# A three-helix minibinder on a biotin-requiring enzyme

## The target and its site

The target is a biotin-requiring enzyme from *Schwartzia succinivorans*, or perhaps one domain of it. Its sequence is: MRRIYLAAALLILTAAGGLLWRCMPVPVNAVVGGKVTWVIPKGSEVREGSELVRISTLTGGEIAAARSKTEGTVSEVCVREGDSIVSGAVVVRIDKK

The binder is an 82-residue minibinder that starts as: NQEEAEERLLEVLLYMLAIFNEMGPRMPPETRARIAEEFEERALEMLEKAEDADEEALQELEQEFLELMTDAAWEAQLEEDD

Here is the predicted structure of the unmutated complex.
């Protein structure tokens, strides 16, 4: 009897955890690696296409290494100016609007 | 001099090629093919005019292609959510 209730509770918690995962801040991954020259401040409002992280290039220019996929607010900034990042690194997390 | 200019041009072209290979798997095949074709055309033009190329022209080429590639990769990220 108690083992059946514990199993049912575990299944409910697993399902609830899956729903909470869908509501978590959305990670934004860098499309290219490089040395970070600029990072958007935490708490900034962003739209689809807003630049989040810029990196330096070989000739001394800058390009956007990460842009927001959605509207929202920057909830976490995972990198700082001067850091070196690799392609695919999570650099910012967005609270989706 | 001409040897230094040719070495710099090659250095920039190899850098852009490395970035293209890094980002290529993140792009749709047709977009990747279009970008590769345009890169080849522009690279050949620069190699033909190596003596006339200066650092400003190299930076413009670099910026143009890096923006083209990063825009394409970002657009592919948008489609992944569908």
């Amino acid at each position: 009897m108690r083992r059946i209730y514990l199993a049912a509770a575990l299944l409910i918690l697993t399902a609830a955890g899956g729903l909470l995962w869908r509501c978590m801040p959305v990670p934004v991954n860098a499309v290219v690696g490089g040395k970070v020259t600029w990072v958007i401040p935490k708490g900034s409002e962003v739209r689809e296409g807003s630049e989040l992280v810029r990196i330096s290039t070989l000739t001394g220019g800058e390009i956007a290494a990460a842009r927001s996929k959605t509207e929202g607010t920057v909830s976490e900034v995972c990198v700082r100016e001067g850091d070196s990042i690799v392609s695919g690194a999570v650099v910012v997390r967005i609270d989706k609007k | 001099n001409q040897e230094e200019a040719e070495e710099r041009l090659l250095e920039v072209l190899l850098y852009m090629l490395a970035i293209f290979n890094e980002m290529g798997p993140r792009m749709p095949p047709e977009t990747r093919a279009r970008i590769a074709e345009e890169f080849e055309e522009r690279a050949l033009e620069m190699l033909e005019k190596a003596e006339d190329a200066d650092e400003e022209a190299l930076q413009e080429l670099e910026q143009e292609f890096l923006e083209l590639m990063t825009d394409a990769a970002w657009e592919a990220q948008l489609e992944e959510d569908d």

Every structure and every binding effect here is computed; none has been measured.

The site combines strands and loops. Val31, Val32, Leu58, Ile63 and Ala64 to Ala66 offer greasy surface, Arg67 and Lys69 bring positive charge, and several backbone groups are open to hydrogen bonds. In the starting model, the binder's helices 1 and 3 meet this surface, while helix 2 has no listed contacts.

## Helices 1 and 3 on the strands

What happens when three contact residues on the binder change at once: aspartate in place of Tyr15, valine in place of Leu66 and glutamine in place of Trp74? Tyr15 lies against the target's Thr57 and Leu58, and Leu66 against Thr57 and Ile63. Trp74 covers Glu48, Gly49 and Arg67 and bonds to the backbone of Ser68. Predicted affinity falls sharply, and the starting design remains the reference. The model finds no dependable placement for the variant. A likely reason is the loss of greasy, aromatic surface, though the step cannot say which mutation matters most.

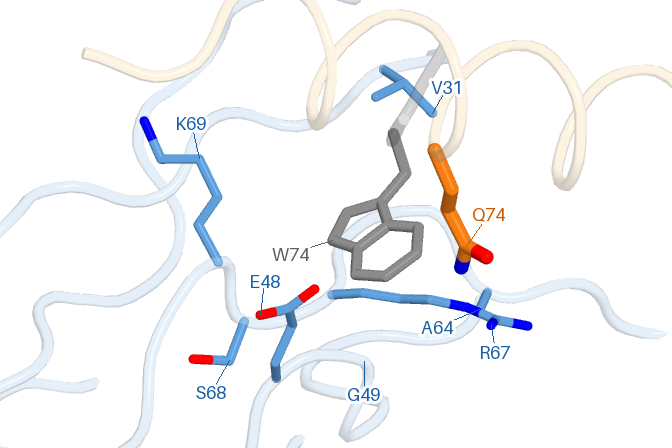
Glutamine (orange) in place of the binder's Trp74 (gray), laid onto the earlier pose, near the target's Glu48, Arg67 and Ser68 (blue). Throughout, dashed lines are the polar contacts of just the one model drawn; the text counts only contacts that most of the models share.

Can an acid be shortened without harm? Here aspartate comes in place of Glu62, together with leucine in place of Glu67. Glu62 hydrogen-bonds to the target's Thr57 and Thr59 and to the backbone of Leu58 and Thr59; Glu67 only grazes Ile63. The pair is expected to be a much weaker binder, so the reference stands. Again no trustworthy pose emerges. Aspartate keeps the charge but is shorter, and may not reach the same partners; leucine's share remains unknown.

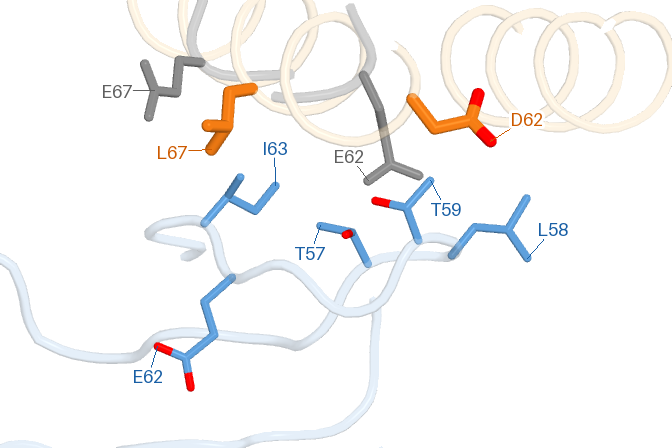
Aspartate in place of Glu62 and leucine in place of Glu67, laid onto the earlier pose, near the target's Thr57, Thr59 and Ile63.

Does position 74 need all of tryptophan's bulk? This step tests phenylalanine in place of Trp74, whose contacts are Glu48, Gly49, Arg67 and the Ser68 backbone. The mutation is predicted to stabilize the complex, and phenylalanine is carried forward into the new reference. The ring now lies against Val31, Ala64, Ala65, Ala66 and Arg67, while the binder's Asp71 loses its salt bridge with Arg67. The smaller aromatic ring probably suits this greasy patch well enough to outweigh the lost polar contacts.

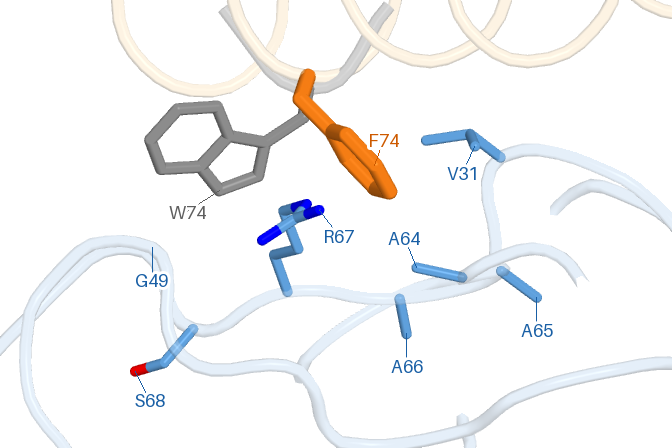
Phenylalanine in place of the binder's Trp74, near the target's Val31, Ala64 to Ala66 and Arg67.

## Helix 1 at the valines, and residues away from the target

How much side chain do the valines want? Three mutations arrive together: methionine in place of Ile19, alanine in place of Met23 and alanine in place of Met46. Ile19 touches Val32, Met23 touches both Val31 and Val32, and Met46, on helix 2, touches nothing steadily. The modelled interaction gets stronger, and all three mutations join the reference. Met19 keeps Val32, while Ala23 has only marginal contact with the valines. Nearby, Arg26 now reaches Val31, Thr70 reaches Val32, and Glu22 gains a bond from its own backbone to Ser87. Perhaps the smaller Ala23 leaves room for these neighbours, but the three mutations are not separated.

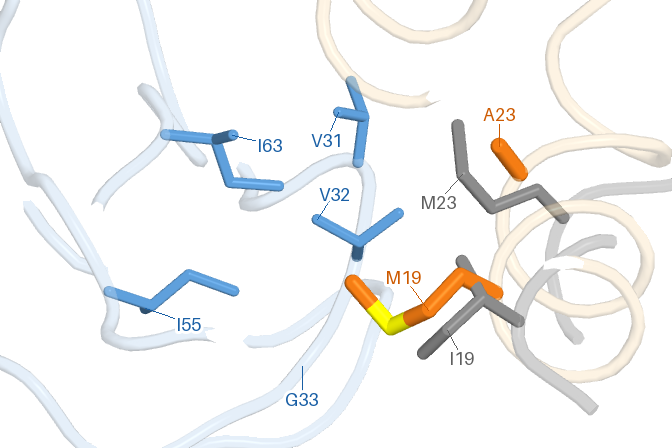
Methionine in place of Ile19 and alanine in place of Met23, near the target's Val31, Val32 and Gly33.

Can residues that never meet the target matter? Try serine in place of Asn1 and glutamate in place of Leu44, neither with a steady contact. Predicted affinity rises, and both mutations are kept in the reference. Neither new residue touches the target, so the contacts do not explain the gain, nor which mutation brings it.

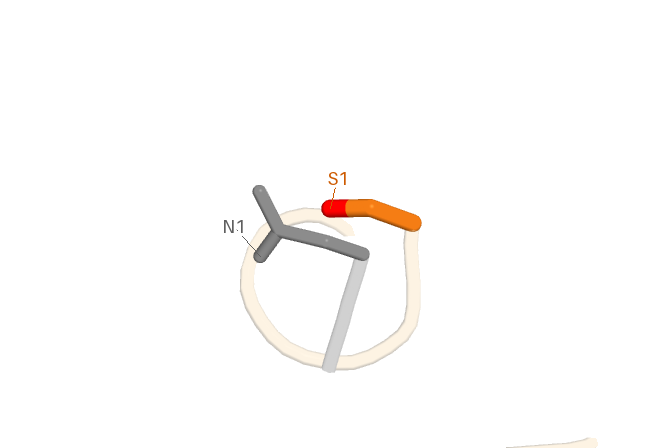
Serine in place of the binder's Asn1, with no target residue close enough to draw.

## Along helix 3

Is position 74 simply a place for something greasy? Leucine in place of Phe74 asks directly, since the ring lies against Val31, Ala64, Ala65, Ala66 and Arg67. The mutation is predicted to destabilize the complex severely, and Phe74 stays in the reference. Leucine keeps only Arg67. Asp71 regains its salt bridge there, yet Leu66 loses Thr57. Leucine is greasy but has no aromatic ring, which is the probable shortfall.

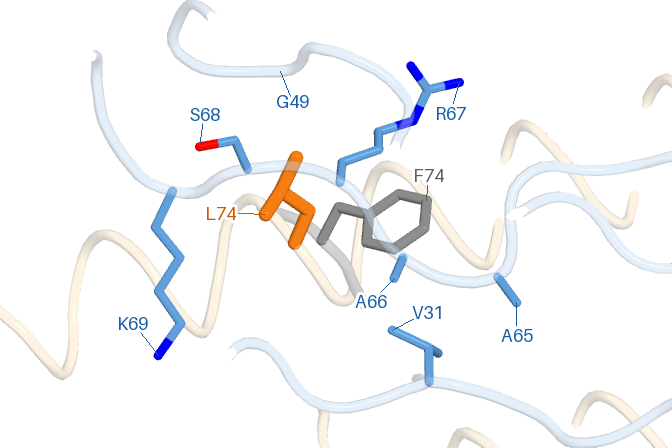
Leucine in place of the binder's Phe74, near the target's Val31, Ala65, Ala66 and Arg67.

Would another negative charge near the target's Lys69 help? The step pairs glutamate in place of Gln77, which lies against Lys69, with glutamate in place of Asp52, which has no steady contact. Predicted affinity hardly moves, and the reference is unchanged. Glu77 still rests on Lys69, but no salt bridge appears in the model. Arg26 gains a bond to the backbone of Ala30, while Thr70 loses Val32; these small exchanges may roughly cancel.

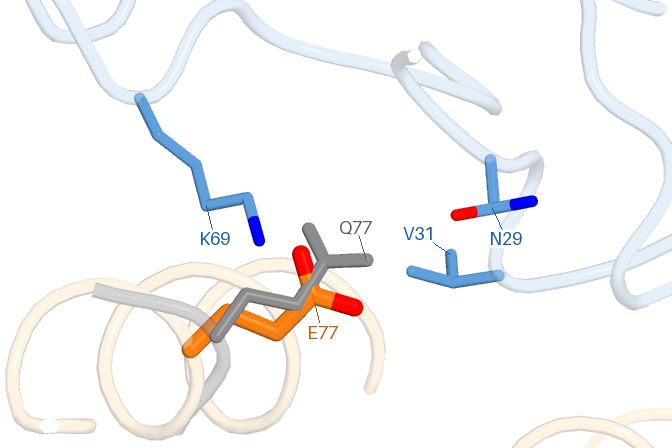
Glutamate in place of the binder's Gln77, near the target's Asn29, Val31 and Lys69.

How much is one hydrogen bond worth at the edge? Lysine in place of Gln59 puts that to the test: glutamine both touches Thr59 and bonds to its backbone. The modelled interaction is about as strong as before, and Gln59 remains in the reference. Lysine loses the bond but keeps the contact with Thr59, which may be enough here.

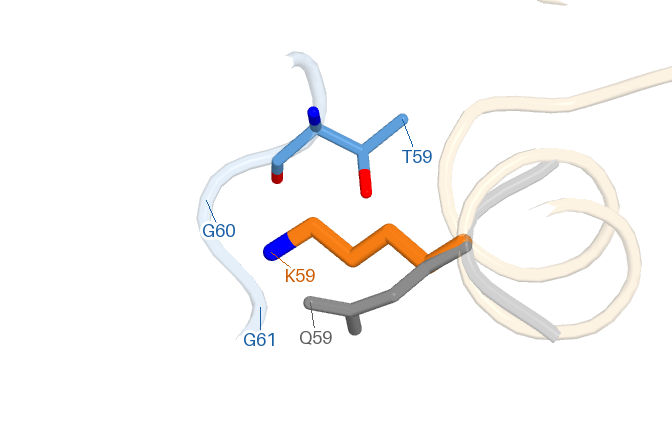
Lysine in place of the binder's Gln59, near the target's Thr59, Gly60 and Gly61.

Could a small polar residue do the work of Glu62? Threonine takes its place, alongside tryptophan in place of Gln77. Glu62 holds Thr57, Leu58 and Thr59 through its network of bonds, and Gln77 lies against Lys69. The double mutant is expected to be a far weaker binder, and the reference keeps both residues. The model cannot place it with confidence. Threonine is shorter and uncharged, a plausible cause, but the bulky tryptophan may contribute too.

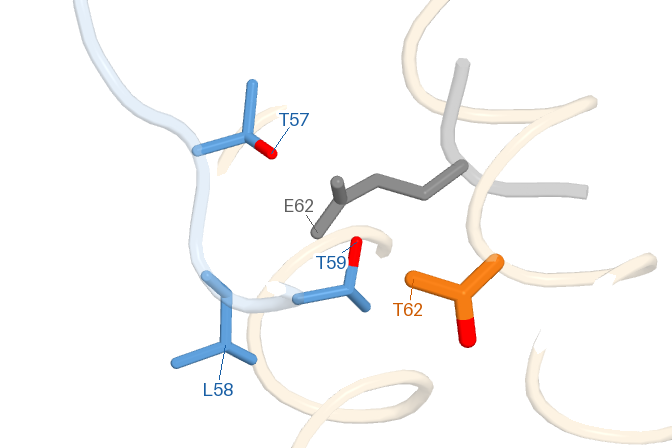
Threonine in place of the binder's Glu62, laid onto the earlier pose, near the target's Thr57, Leu58 and Thr59.

## Helices 1 and 3 together

Does a charge far from the interface count? Glutamine in place of Glu4 removes one, at a helix 1 position without steady target contact. Predicted affinity stays level, and the reference keeps Glu4. The new residue makes no steady contact either, which fits the flat result.

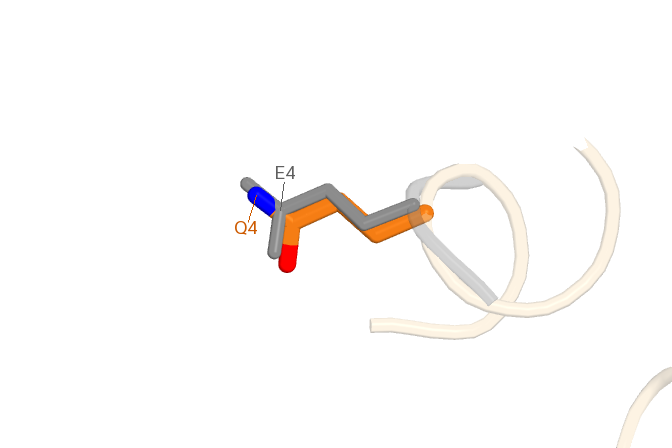
Glutamine in place of the binder's Glu4, with no target residue close enough to draw.

What if three points along helix 3 change together: histidine in place of Leu66, valine in place of Thr70 and threonine in place of Asp81? Leu66 lies against Thr57 and Ile63, Thr70 against Val31 and Val32, and Asp81 forms a salt bridge with Lys69. The complex is predicted to be strongly destabilized, and the reference does not change. His66 keeps Ile63 but not Thr57, Val70 keeps both valines, and Thr81 has little more than a brush with Lys69. Helix 1 shifts its contacts as well, with Glu22 losing both its bonds. The more polar histidine and the lost salt bridge are both candidate causes.

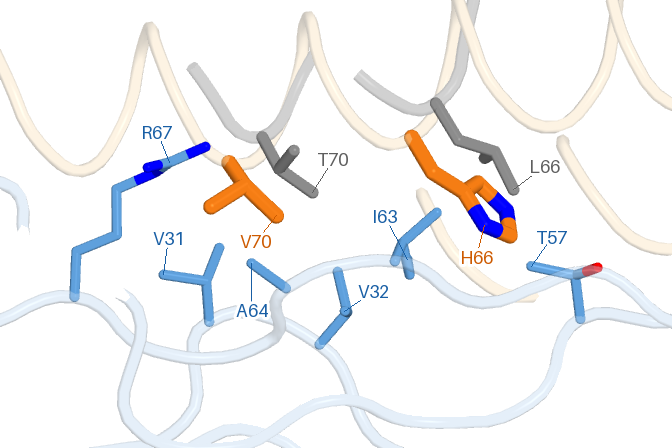
Histidine in place of Leu66 and valine in place of Thr70, near the target's Val31, Val32, Thr57 and Ile63.

Can charge be rearranged on helix 1 while Glu62 turns greasy? The mutations are arginine in place of Ala23, glutamate in place of Arg26 and leucine in place of Glu62. Ala23 sits lightly by the valines, Arg26 rests on Val31, and Glu62 bonds across Thr57 to Thr59. Predicted affinity drops steeply, so the reference stays put. No reliable pose remains to read. Leucine cannot form Glu62's side-chain hydrogen bonds, a likely part of the loss, but the other two mutations may share it.

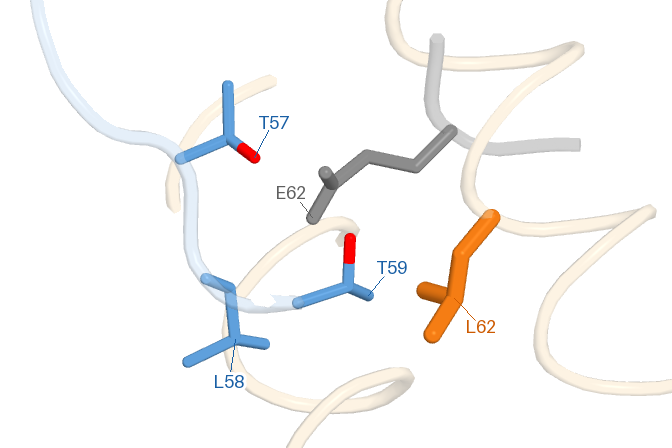
Leucine in place of the binder's Glu62, laid onto the earlier pose, near the target's Thr57, Leu58 and Thr59.

Does Glu22 need its charge? Glutamine in place of Glu22 keeps the size and removes the charge. Glu22's side chain bonds to the backbone of Gly33, and its own backbone bonds to Ser87. The predicted strength is essentially the same, and Glu22 stays in the reference. Glutamine keeps both bonds and adds contact with Val32 and Ser87. A neutral, polar side chain apparently serves as well.

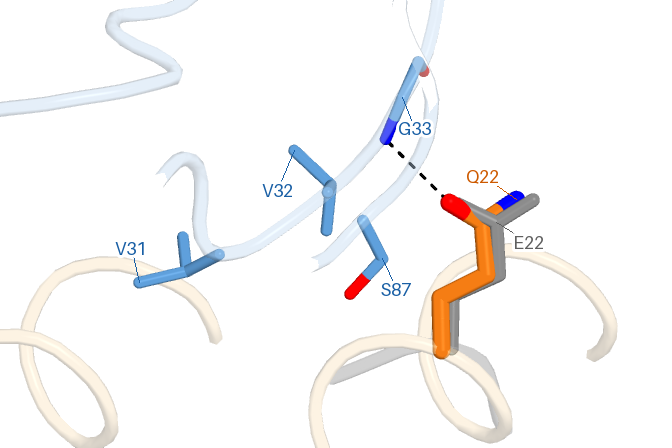
Glutamine in place of the binder's Glu22, near the target's Val31, Val32, Gly33 and Ser87.

Does the same mutation behave differently in company? Glutamine in place of Glu22 now comes with arginine in place of Lys49, which has no steady contact, and glutamate in place of Gln77, which lies against Lys69. The prediction shows no real change, and none of the three is adopted. Gln22 keeps its bond to the Gly33 backbone but loses the one to Ser87; Glu77 stays on Lys69. Arg26 gains the Ala30 backbone as Ala73 loses Val31, so gains and losses may offset each other.

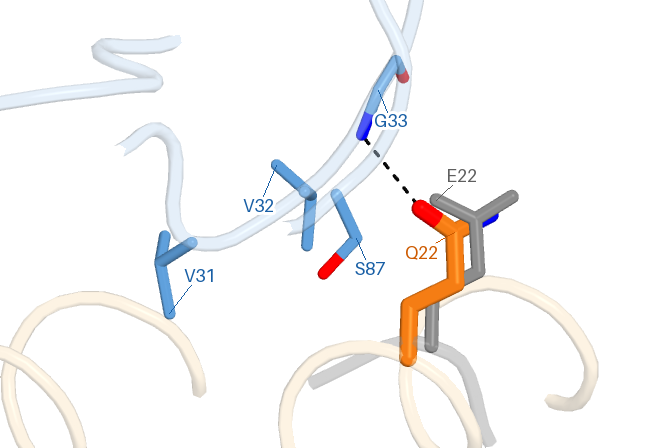
Glutamine in place of the binder's Glu22, in the triple mutant, near the target's Val31, Val32, Gly33 and Ser87.

Is the start of helix 1 sensitive to proline? Proline in place of Gln2 is the test, at a position with no steady target contact. Expected binding is practically unaltered, and the reference retains Gln2. Proline touches nothing steadily either, in keeping with that result.

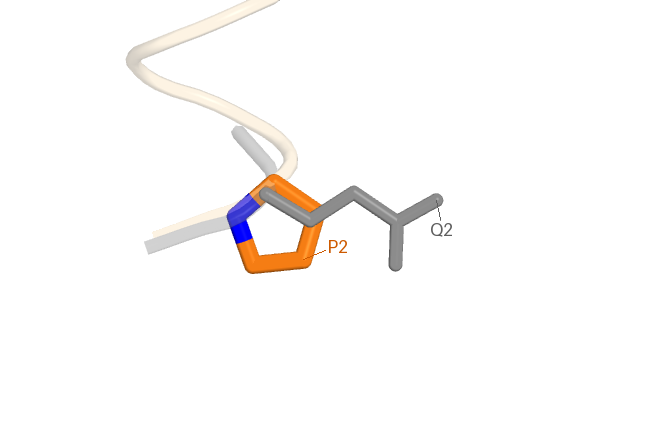
Proline in place of the binder's Gln2, with no target residue close enough to draw.

What if both helices change where they meet greasy surface: valine in place of Met19 and arginine in place of Leu66? Met19 lies against Val32, and Leu66 against Thr57 and Ile63. The modelled interaction becomes much weaker, and the reference holds. The variant has no well-defined pose. A positive charge in place of greasy Leu66 is a likely problem, but the shorter valine could also contribute.

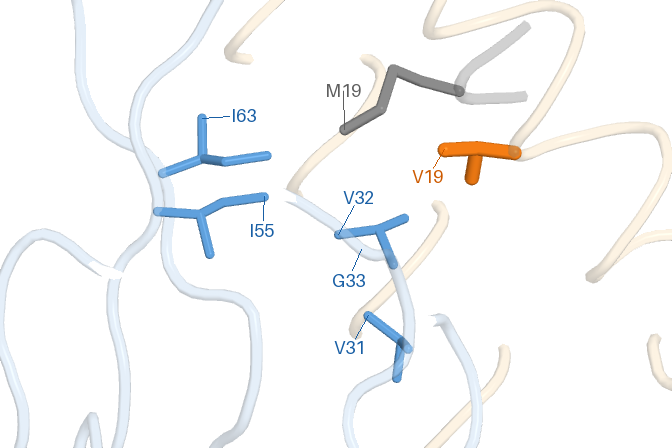
Valine in place of the binder's Met19, laid onto the earlier pose, near the target's Val31, Val32 and Ile63.

## What this target wants from a binder

The best design is the reference reached with serine at position 1, methionine at 19, alanine at 23 and 46, glutamate at 44 and phenylalanine at 74. It is predicted to bind far more strongly than the start, with a confident modelled interface: SQEEAEERLLEVLLYMLAMFNEAGPRMPPETRARIAEEFEERAEEALEKAEDADEEALQELEQEFLELMTDAAFEAQLEEDD

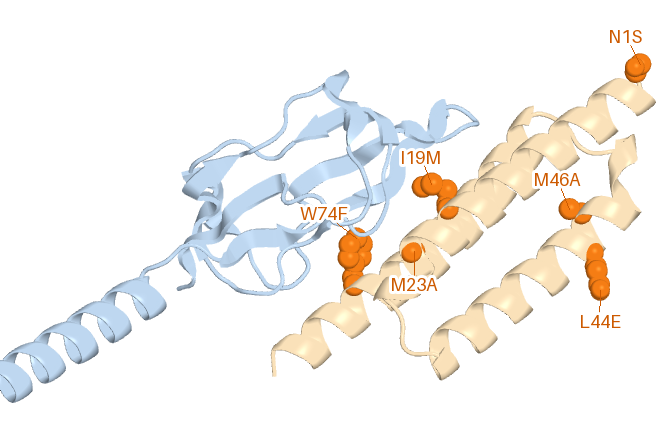
The whole final complex, with the target pale blue, the binder pale orange and the side chains that differ from the start as orange spheres.

The predictions favor an aromatic side chain at position 74, against Val31, Ala64 to Ala66 and Arg67. Phenylalanine is preferred to tryptophan, and leucine is a poor substitute; this is the clearest lesson, because single mutations show both.

Position 62 appears to want glutamate, bonded to Thr57, Leu58 and Thr59. Aspartate, threonine and leucine all coincide with large predicted losses, though always beside other mutations. Likewise, leucine at 66 looks best kept against Thr57 and Ile63: valine, histidine and arginine each appear only in combinations that fare badly.

On helix 1, methionine at 19 and a small alanine at 23 belong to a favorable set facing Val31 and Val32, without separate proof for either. Tyr15 and Asp81 seem worth keeping, with the same caution.

Elsewhere there is freedom. Position 22 accepts glutamate or glutamine, 59 accepts glutamine or lysine, and 77 accepts glutamine or glutamate. Residues away from the target often change little, yet the pair at 1 and 44 is predicted to help for reasons the contacts do not reveal. What to avoid, then, is trading greasy contacts for polar or charged ones, or disturbing Glu62's bonds.